User: The target is small ribosomal subunit protein uS11: MVKKVKKEKKYVAVGNAYVTTSFNNTKITITDTNGNVIAWCSSGINKFKGAKKSTPFAAQTNAEIACKKARDFGLKNIIYLYIKGPGAGKESAARVISQYFKVQYIKEITPVPHNGCRPRKKRRV

The starting nanobody is: EVQLVESGGGLVQAGESLRLSCAASGSIFSIYAMGWYRQPPGKQREGVAAIFASGRTAYAESVKGRFAISKANAKNTVYLQMNSLRPEDTAVYYCKVIDKRGDYWGQGTQVTVSS

Predicted complex (target, then binder):
């Protein structure tokens, strides 16, 4: 009896991209259409900069790294490019992604305040 | 294990040009993104330029149009051509592997631009 060993190389031609920013970081995540992550890059780029970061240079760099990894998976098309969070790097990252892949829709997700719905009353201080 | 060695620094006059080199041990430049960073006197280290495996480049705003990053994969070497140098460009310049796990930096090379 002998078990055959299968080797599979998965290629993903179509997927989605997510740009999530914060004050200190820009995270780039690229998935297939089922939500499985095929490439990502975040943080570490500003490890030595001290306090100020999340620069357009850093965001462009993170996006280039994530996009290169996704291109190696065969990615050619992004259906949705989701952009979320504050910061100056969003546009730089989105531009890089659009240079690597054909992007059909760009959707900016503005976070709705959690439970902090409205300061309608008073918070006692 | 990766070792990076910067060279080409020195003292130059404002307006002149200088070329930095970064040689690596091992075959890393065809796979990884490489960058140049600098630390001006009394300031934090900042990004200057990057070149990616794709050949695409990125530059800090303060050096666009004056600096050019390039690489020679066959020589495992990354270059930074610095033109129209200004006193503000005075710094220790470092080479770095950007997208490889771990902190892989060179020792740095001093560039001093006098007026």
């Amino acid at each position: 009896m002998v078990k055959k060993v299968k080797k599979e190389k998965k290629y993903v031609a179509v997927g989605n991209a997510y740009v999530t920013t914060s004050f200190n970081n820009t995270k780039i995540t690229i998935t297939d259409t089922n939500g499985n992550v095929i490439a990502w890059c975040s943080s570490g780029i500003n490890k030595f900069k001290g306090a100020k970061k999340s620069t357009p240079f850093a965001a462009q760099t993170n996006a280039e790294i994530a996009c290169k990894k996704a291109r190696d998976f065969g990615l050619k098309n992004i259906i949705y490019l989701y952009i979320k969070g504050p910061g100056a790097g969003k546009e730089s990252a989105a531009r890089v992604i659009s240079q690597y892949f054909k992007v059909q829709y760009i959707k900016e997700i503005t976070p709705v305040p959690h439970n902090g719905c409205r300061p309608r009353k008073k918070r006692r201080v | 294990e990766v070792q990076l060695v910067e060279s080409g620094g020195g003292l130059v006059q404002a307006g002149e040009s200088l070329r930095l080199s970064c040689a690596a041990s091992g075959s890393i430049f065809s796979i990884y993104a490489m960058g140049w960073y600098r630390q001006p006197p009394g300031k934090q280290r900042e990004g200057v330029a990057a070149i990616f495996a794709s050949g695409r480049t990125a530059y800090a705003e303060s050096v666009k149009g004056r600096f050019a990053i390039s690489k020679a994969n066959a020589k495992n070497t990354v270059y930074l051509q610095m033109n129209s140098l200004r006193p503000e460009d005075t710094a220790v310049y470092y080479c770095k592997v950007i997208d490889k796990r771990g902190d892989y930096w060179g020792q740095g090379t001093q560039v001093t631009v006098s007026s």

Where do they meet?

Expert: Numbering sequentially along each chain, the target site includes helical residues Phe57, Gln60, Thr61, Glu64, Ile65, Lys68, Lys69, Asp72, Gln99 and Tyr100, plus a loop around Phe48. The nanobody uses mainly CDR2, with some CDR3 and framework. All structures and outcomes here are computed, not measured.

User: Taking the start as the reference, what do the binder substitutions Arg56Tyr and Asp103Tyr do?

Expert: In CDR2, Arg56 lies against the target's Tyr100, salt-bridges Glu64 and hydrogen-bonds to Gln99; in CDR3, Asp103 pairs with target Lys47. Predicted affinity falls. The variant has no reliable placement, perhaps because neutral tyrosines cannot replace either charge pair.

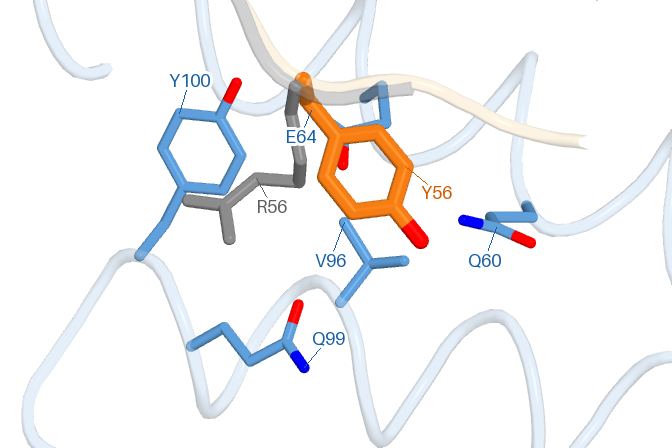
Arg56Tyr overlaid on the reference pose near Glu64, Gln99 and Tyr100, with the old side chain gray, the new orange and target residues blue. These views use one predicted model apiece and draw its polar contacts as dashes; the text counts only contacts that most of the models share.

User: What about Ser54Lys with Arg56Pro?

Expert: Ser54, also in CDR2, only grazes the target's Glu64 and Tyr100, which Arg56 engages closely. This variant is a poorer predicted binder, and its position is uncertain. Proline lacks arginine's reach and charge, and a nearby lysine apparently does not compensate.

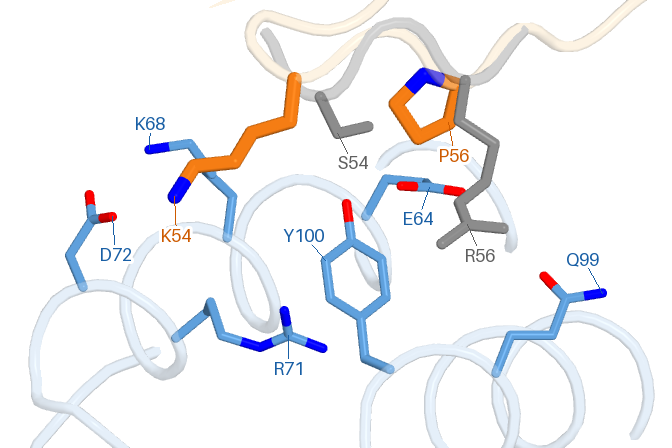
Ser54Lys and Arg56Pro overlaid on the reference pose near Glu64, Lys68, Gln99 and Tyr100.

User: And Phe52Ile with Thr57Ser?

Expert: In CDR2, Phe52 rests on target Thr61 and Glu64, while Thr57 brushes Gln60. The modelled interaction gets weaker. No clear binding geometry emerges, but isoleucine may cover the helix less well than a flat ring.

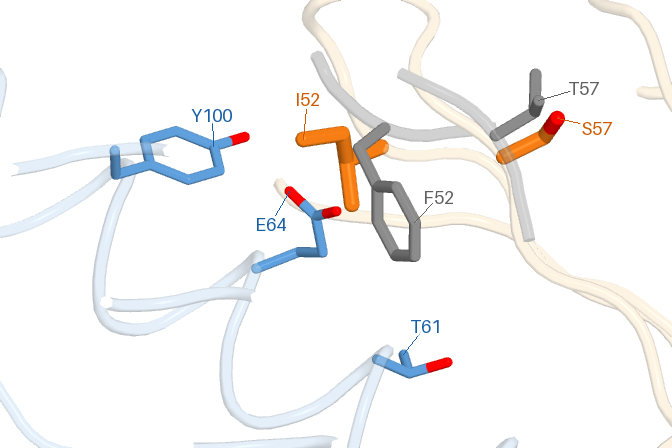
Phe52Ile and Thr57Ser with the target's Thr61, Glu64 and Tyr100.

User: How do Ala50Val and Tyr59Gly fare?

Expert: Both CDR2 residues face the target's Phe57, Ala50 closely and Tyr59 marginally. The modelled interface deteriorates, with no dependable arrangement to inspect. Valine might crowd the target's ring, or glycine might loosen the binder's strand.

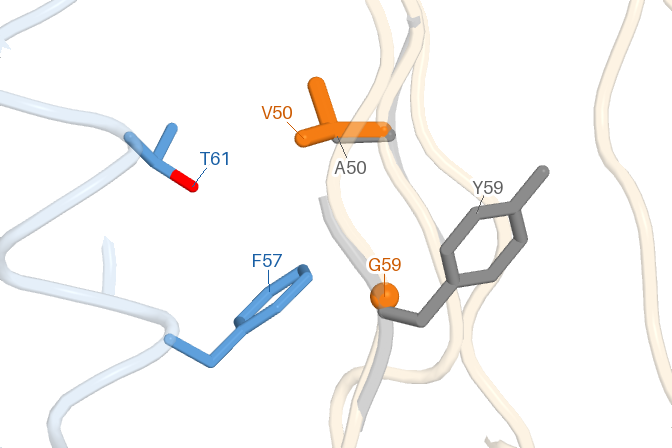
Ala50Val and Tyr59Gly overlaid on the reference pose beside target Phe57 and Thr61.

User: What happens with Arg56Ser and Ala58Pro?

Expert: Arg56 holds the target's Glu64 and Gln99, and CDR2's Ala58 sits against target Phe57 and Gln60. The variant is expected to be a weaker binder. Its docking is unresolved; serine cannot form the salt bridge, and proline may distort the backbone.

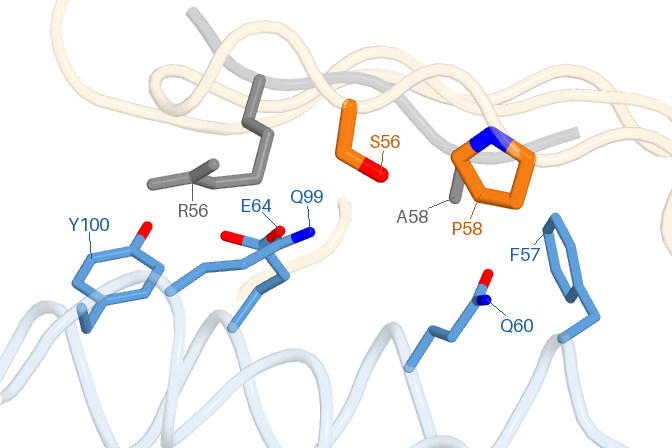
Arg56Ser and Ala58Pro with target Phe57, Gln60, Glu64 and Gln99.

User: Suppose the pair is Phe52Ser and Ser54Arg?

Expert: Phe52 covers target Thr61 and Glu64, whereas Ser54 makes only glancing contact. Predicted affinity falls, and the complex is poorly defined. Losing the ring's packing surface is a plausible cause, though the added arginine could also be unwelcome near target Lys68.

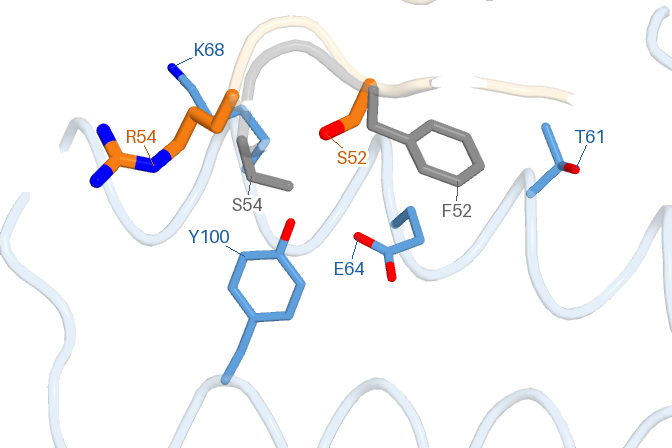
Phe52Ser and Ser54Arg overlaid on the reference pose near Thr61, Glu64 and Lys68.

User: What of Arg56Lys with Tyr59Lys?

Expert: Arg56 bonds to both Glu64 and Gln99 on the target, and Tyr59 skims target Phe57. The modelled interaction gets weaker, without a trustworthy pose. Lysine keeps the charge at 56, so arginine's broad hydrogen-bonding tip may matter, but Tyr59Lys could equally be responsible.

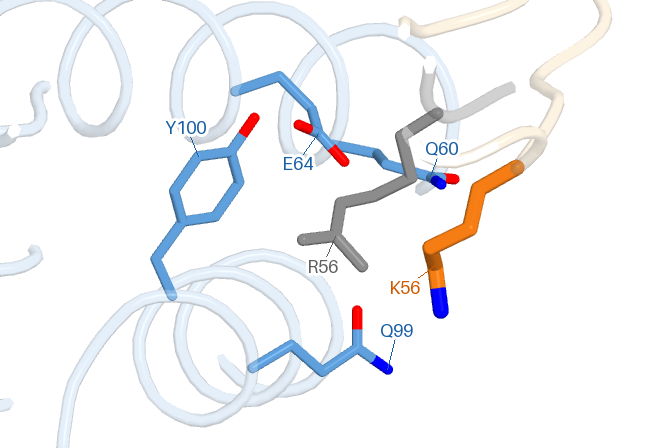
Arg56Lys with the target's Gln60, Glu64, Gln99 and Tyr100.

User: What do Ala33Gln and Ala53Ser do?

Expert: Ala33, in CDR1, has no consistent target contact, and CDR2's Ala53 just reaches target Lys68. This variant is expected to be a much stronger binder and becomes the reference. Gln33 lightly meets the target's Thr61 and Ile65, and Ser53 its Lys68 and Tyr100. The pose shifts, bringing binder Tyr32 against target Lys68 and Lys69 while binder Asp99 leaves Ile65. That repositioning probably explains more than the light contacts do, and neither substitution can be credited alone.

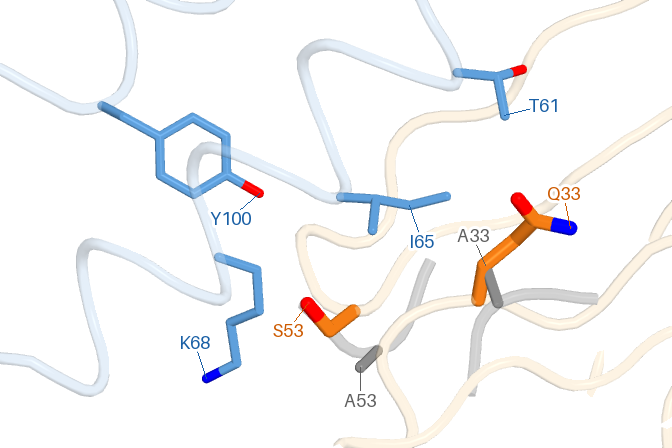
Ala33Gln and Ala53Ser with target Thr61, Ile65, Lys68 and Tyr100.

User: From there, how about Ser30Asp and Ile98Thr?

Expert: CDR1's Ser30 grazes target Lys68, and CDR3's Ile98 now only brushes target Ile65. The modelled interface improves, so both substitutions join the reference. Asp30 has no steady partner and Thr98 keeps the faint contact, which leaves the gain unexplained. Longer-range attraction between aspartate and the target's lysines is one possibility.

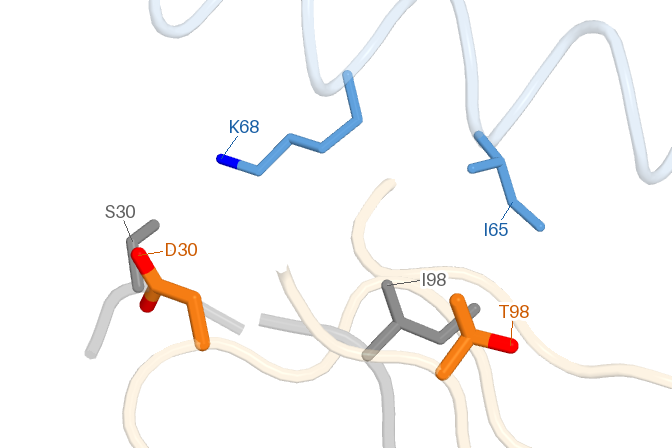
Ser30Asp and Ile98Thr with target Ile65 and Lys68.

User: And Tyr32Asn with Tyr59Lys?

Expert: In CDR1, Tyr32 lies along the target's Lys68 and Lys69 and hydrogen-bonds to Asp72; Tyr59 still skims target Phe57. Predicted affinity falls sharply. The variant cannot be placed with confidence, but asparagine is probably too short for tyrosine's combined roles. Tyr59Lys may contribute too.

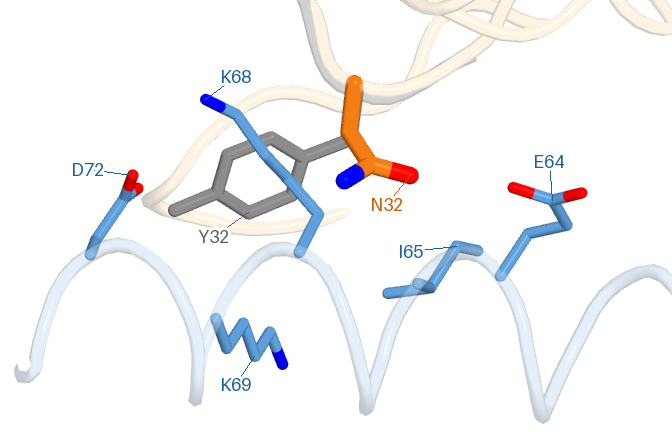
Tyr32Asn overlaid on the reference pose near Lys68, Lys69 and Asp72.

User: What if the substitutions are Tyr32Asp and Ser53Tyr?

Expert: Tyr32 spans those two lysines and Asp72, while Ser53 lightly meets target Lys68 and Tyr100. The result is a far poorer predicted binder. Asp32 salt-bridges Lys68 and Tyr53 leans on it, but position 32 no longer reaches Lys69 or Asp72, and binder Ser54 loses a hydrogen bond to Glu64. One charge pair seems a poor trade for that network, though the bulk at 53 could also hurt.

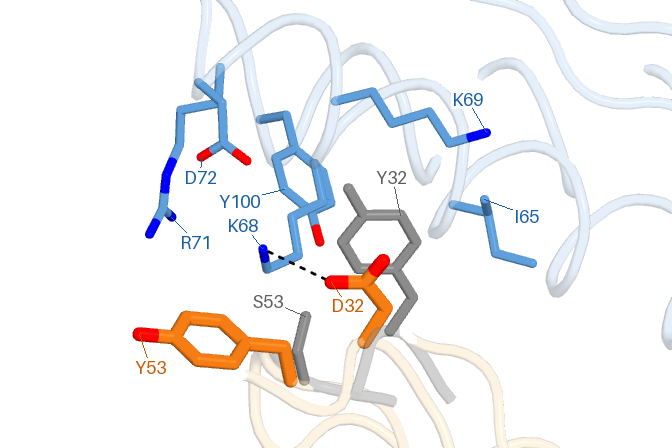
Tyr32Asp and Ser53Tyr with target Lys68, Lys69, Asp72 and Tyr100.

User: How do Ser54Phe and Asp103Leu compare?

Expert: In this reference, Ser54 hydrogen-bonds to target Glu64 and Asp103 only grazes target Ile45. The modelled interaction gets weaker, and the reference stands. Phe54 settles against the target's Lys68 and Tyr100, Leu103 against Ile45, and binder Ser53 against Lys68. The extra packing apparently fails to repay the lost hydrogen bond or negative charge.

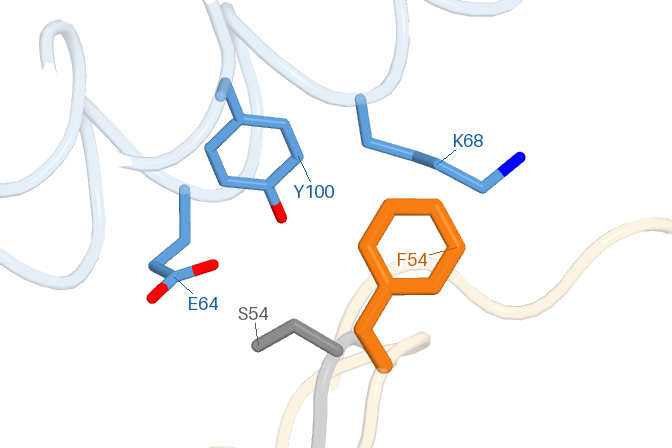
Ser54Phe with target Glu64, Lys68 and Tyr100.

User: What about Phe52Gln and Thr57Ile?

Expert: Phe52 now covers target Gln60, Thr61 and Glu64, and binder Thr57 makes a backbone hydrogen bond to Gln60. The modelled interface deteriorates greatly, leaving the pose in doubt. Isoleucine could in principle keep a backbone bond, so suspicion falls more on the missing ring, as in earlier trials at 52.

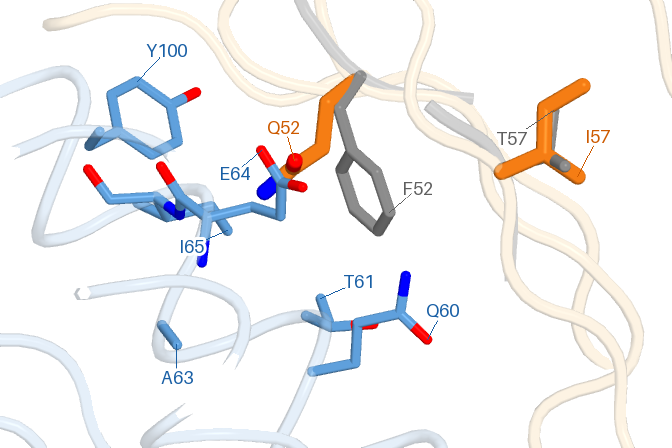
Phe52Gln and Thr57Ile overlaid on the reference pose near Gln60, Thr61 and Glu64.

User: And Ala50Val together with Asp103Tyr?

Expert: Ala50 nestles against target Phe57, and Asp103 is at the edge of Ile45. This design is expected to be a much weaker binder. Val50 still meets Phe57, but Tyr103 finds no lasting partner, and three hydrogen bonds vanish: binder Tyr32 to Asp72, Ser54 to Glu64 and Thr57 to Gln60. Valine's bulk may nudge the nanobody out of register, although the change at 103 cannot be excluded.

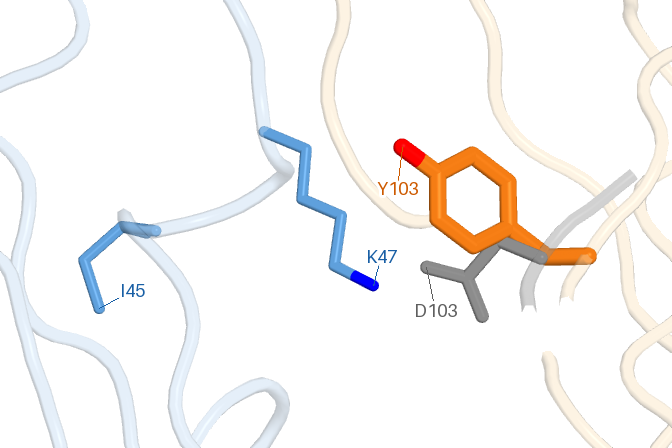
Asp103Tyr with target Ile45 and Lys47.

User: What do Thr57Ser and Thr98Val do?

Expert: Binder Thr57 bonds to target Gln60 through its backbone, and Thr98 brushes Ile65. Predicted affinity is essentially unchanged, so the reference stays. Ser57 and Val98 preserve those contacts, though binder Phe52 slips off Gln60. A backbone bond and a marginal contact plausibly tolerate such modest swaps.

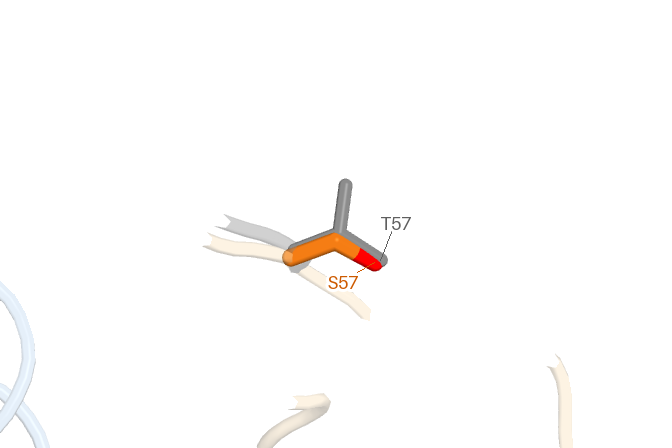
Thr57Ser, with no target residue close enough to be drawn.

User: How about Ser53Gly with Ala58Pro?

Expert: Ser53 grazes the target's Lys68 and Tyr100, and Ala58 rests on its Phe57 and Gln60. The modelled interaction gets much weaker. Pro58 keeps both neighbors, but Gly53 has no steady contact, and Gln60 loses both Phe52's packing and Thr57's backbone bond. Rigid proline or flexible glycine may reshape CDR2.

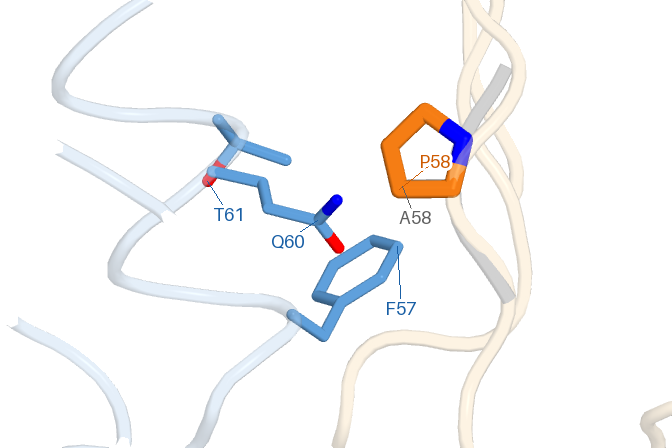
Ala58Pro with target Phe57, Gln60 and Thr61.

User: Which design is best overall?

Expert: The one carrying Ser30Asp, Ala33Gln, Ala53Ser and Ile98Thr is a far better predicted binder than the start, with moderate confidence in its interface. Its sequence is: EVQLVESGGGLVQAGESLRLSCAASGSIFDIYQMGWYRQPPGKQREGVAAIFSSGRTAYAESVKGRFAISKANAKNTVYLQMNSLRPEDTAVYYCKVTDKRGDYWGQGTQVTVSS

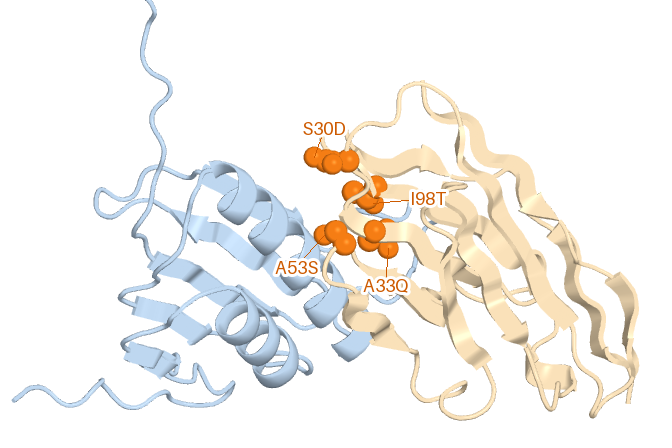
The final complex, with the target pale blue, the binder pale orange and side chains that differ from the start as orange spheres.

User: So what does this target want from a binder?

Expert: The predictions favor aromatic packing anchored by well-placed polar bonds. Binder Tyr32 lies on the target's Lys68 and Lys69 and bonds to Asp72, while Phe52 covers Gln60, Thr61 and Glu64. Target Glu64 also takes a hydrogen bond from little Ser54 and a salt bridge from Arg56, which reaches Gln99 too. Small alanines at 50 and 58 fit against target Phe57, and the backbone at binder 57 holds Gln60. Gln33, favored together with Ser53, rests on target Ile65. From the framework, Tyr37, Gln44 and Arg45 meet the target's Phe57, Gly50 and Phe48, respectively.

Modest swaps at binder 57 and 98 look tolerable. The predictions argue against removing the rings at 32 and 52, replacing Arg56, enlarging 50 or 54, or putting proline in CDR2. Designs that replace Tyr59 or Asp103 also fare worse. Since every trial pairs two substitutions, each single-position preference remains an inference.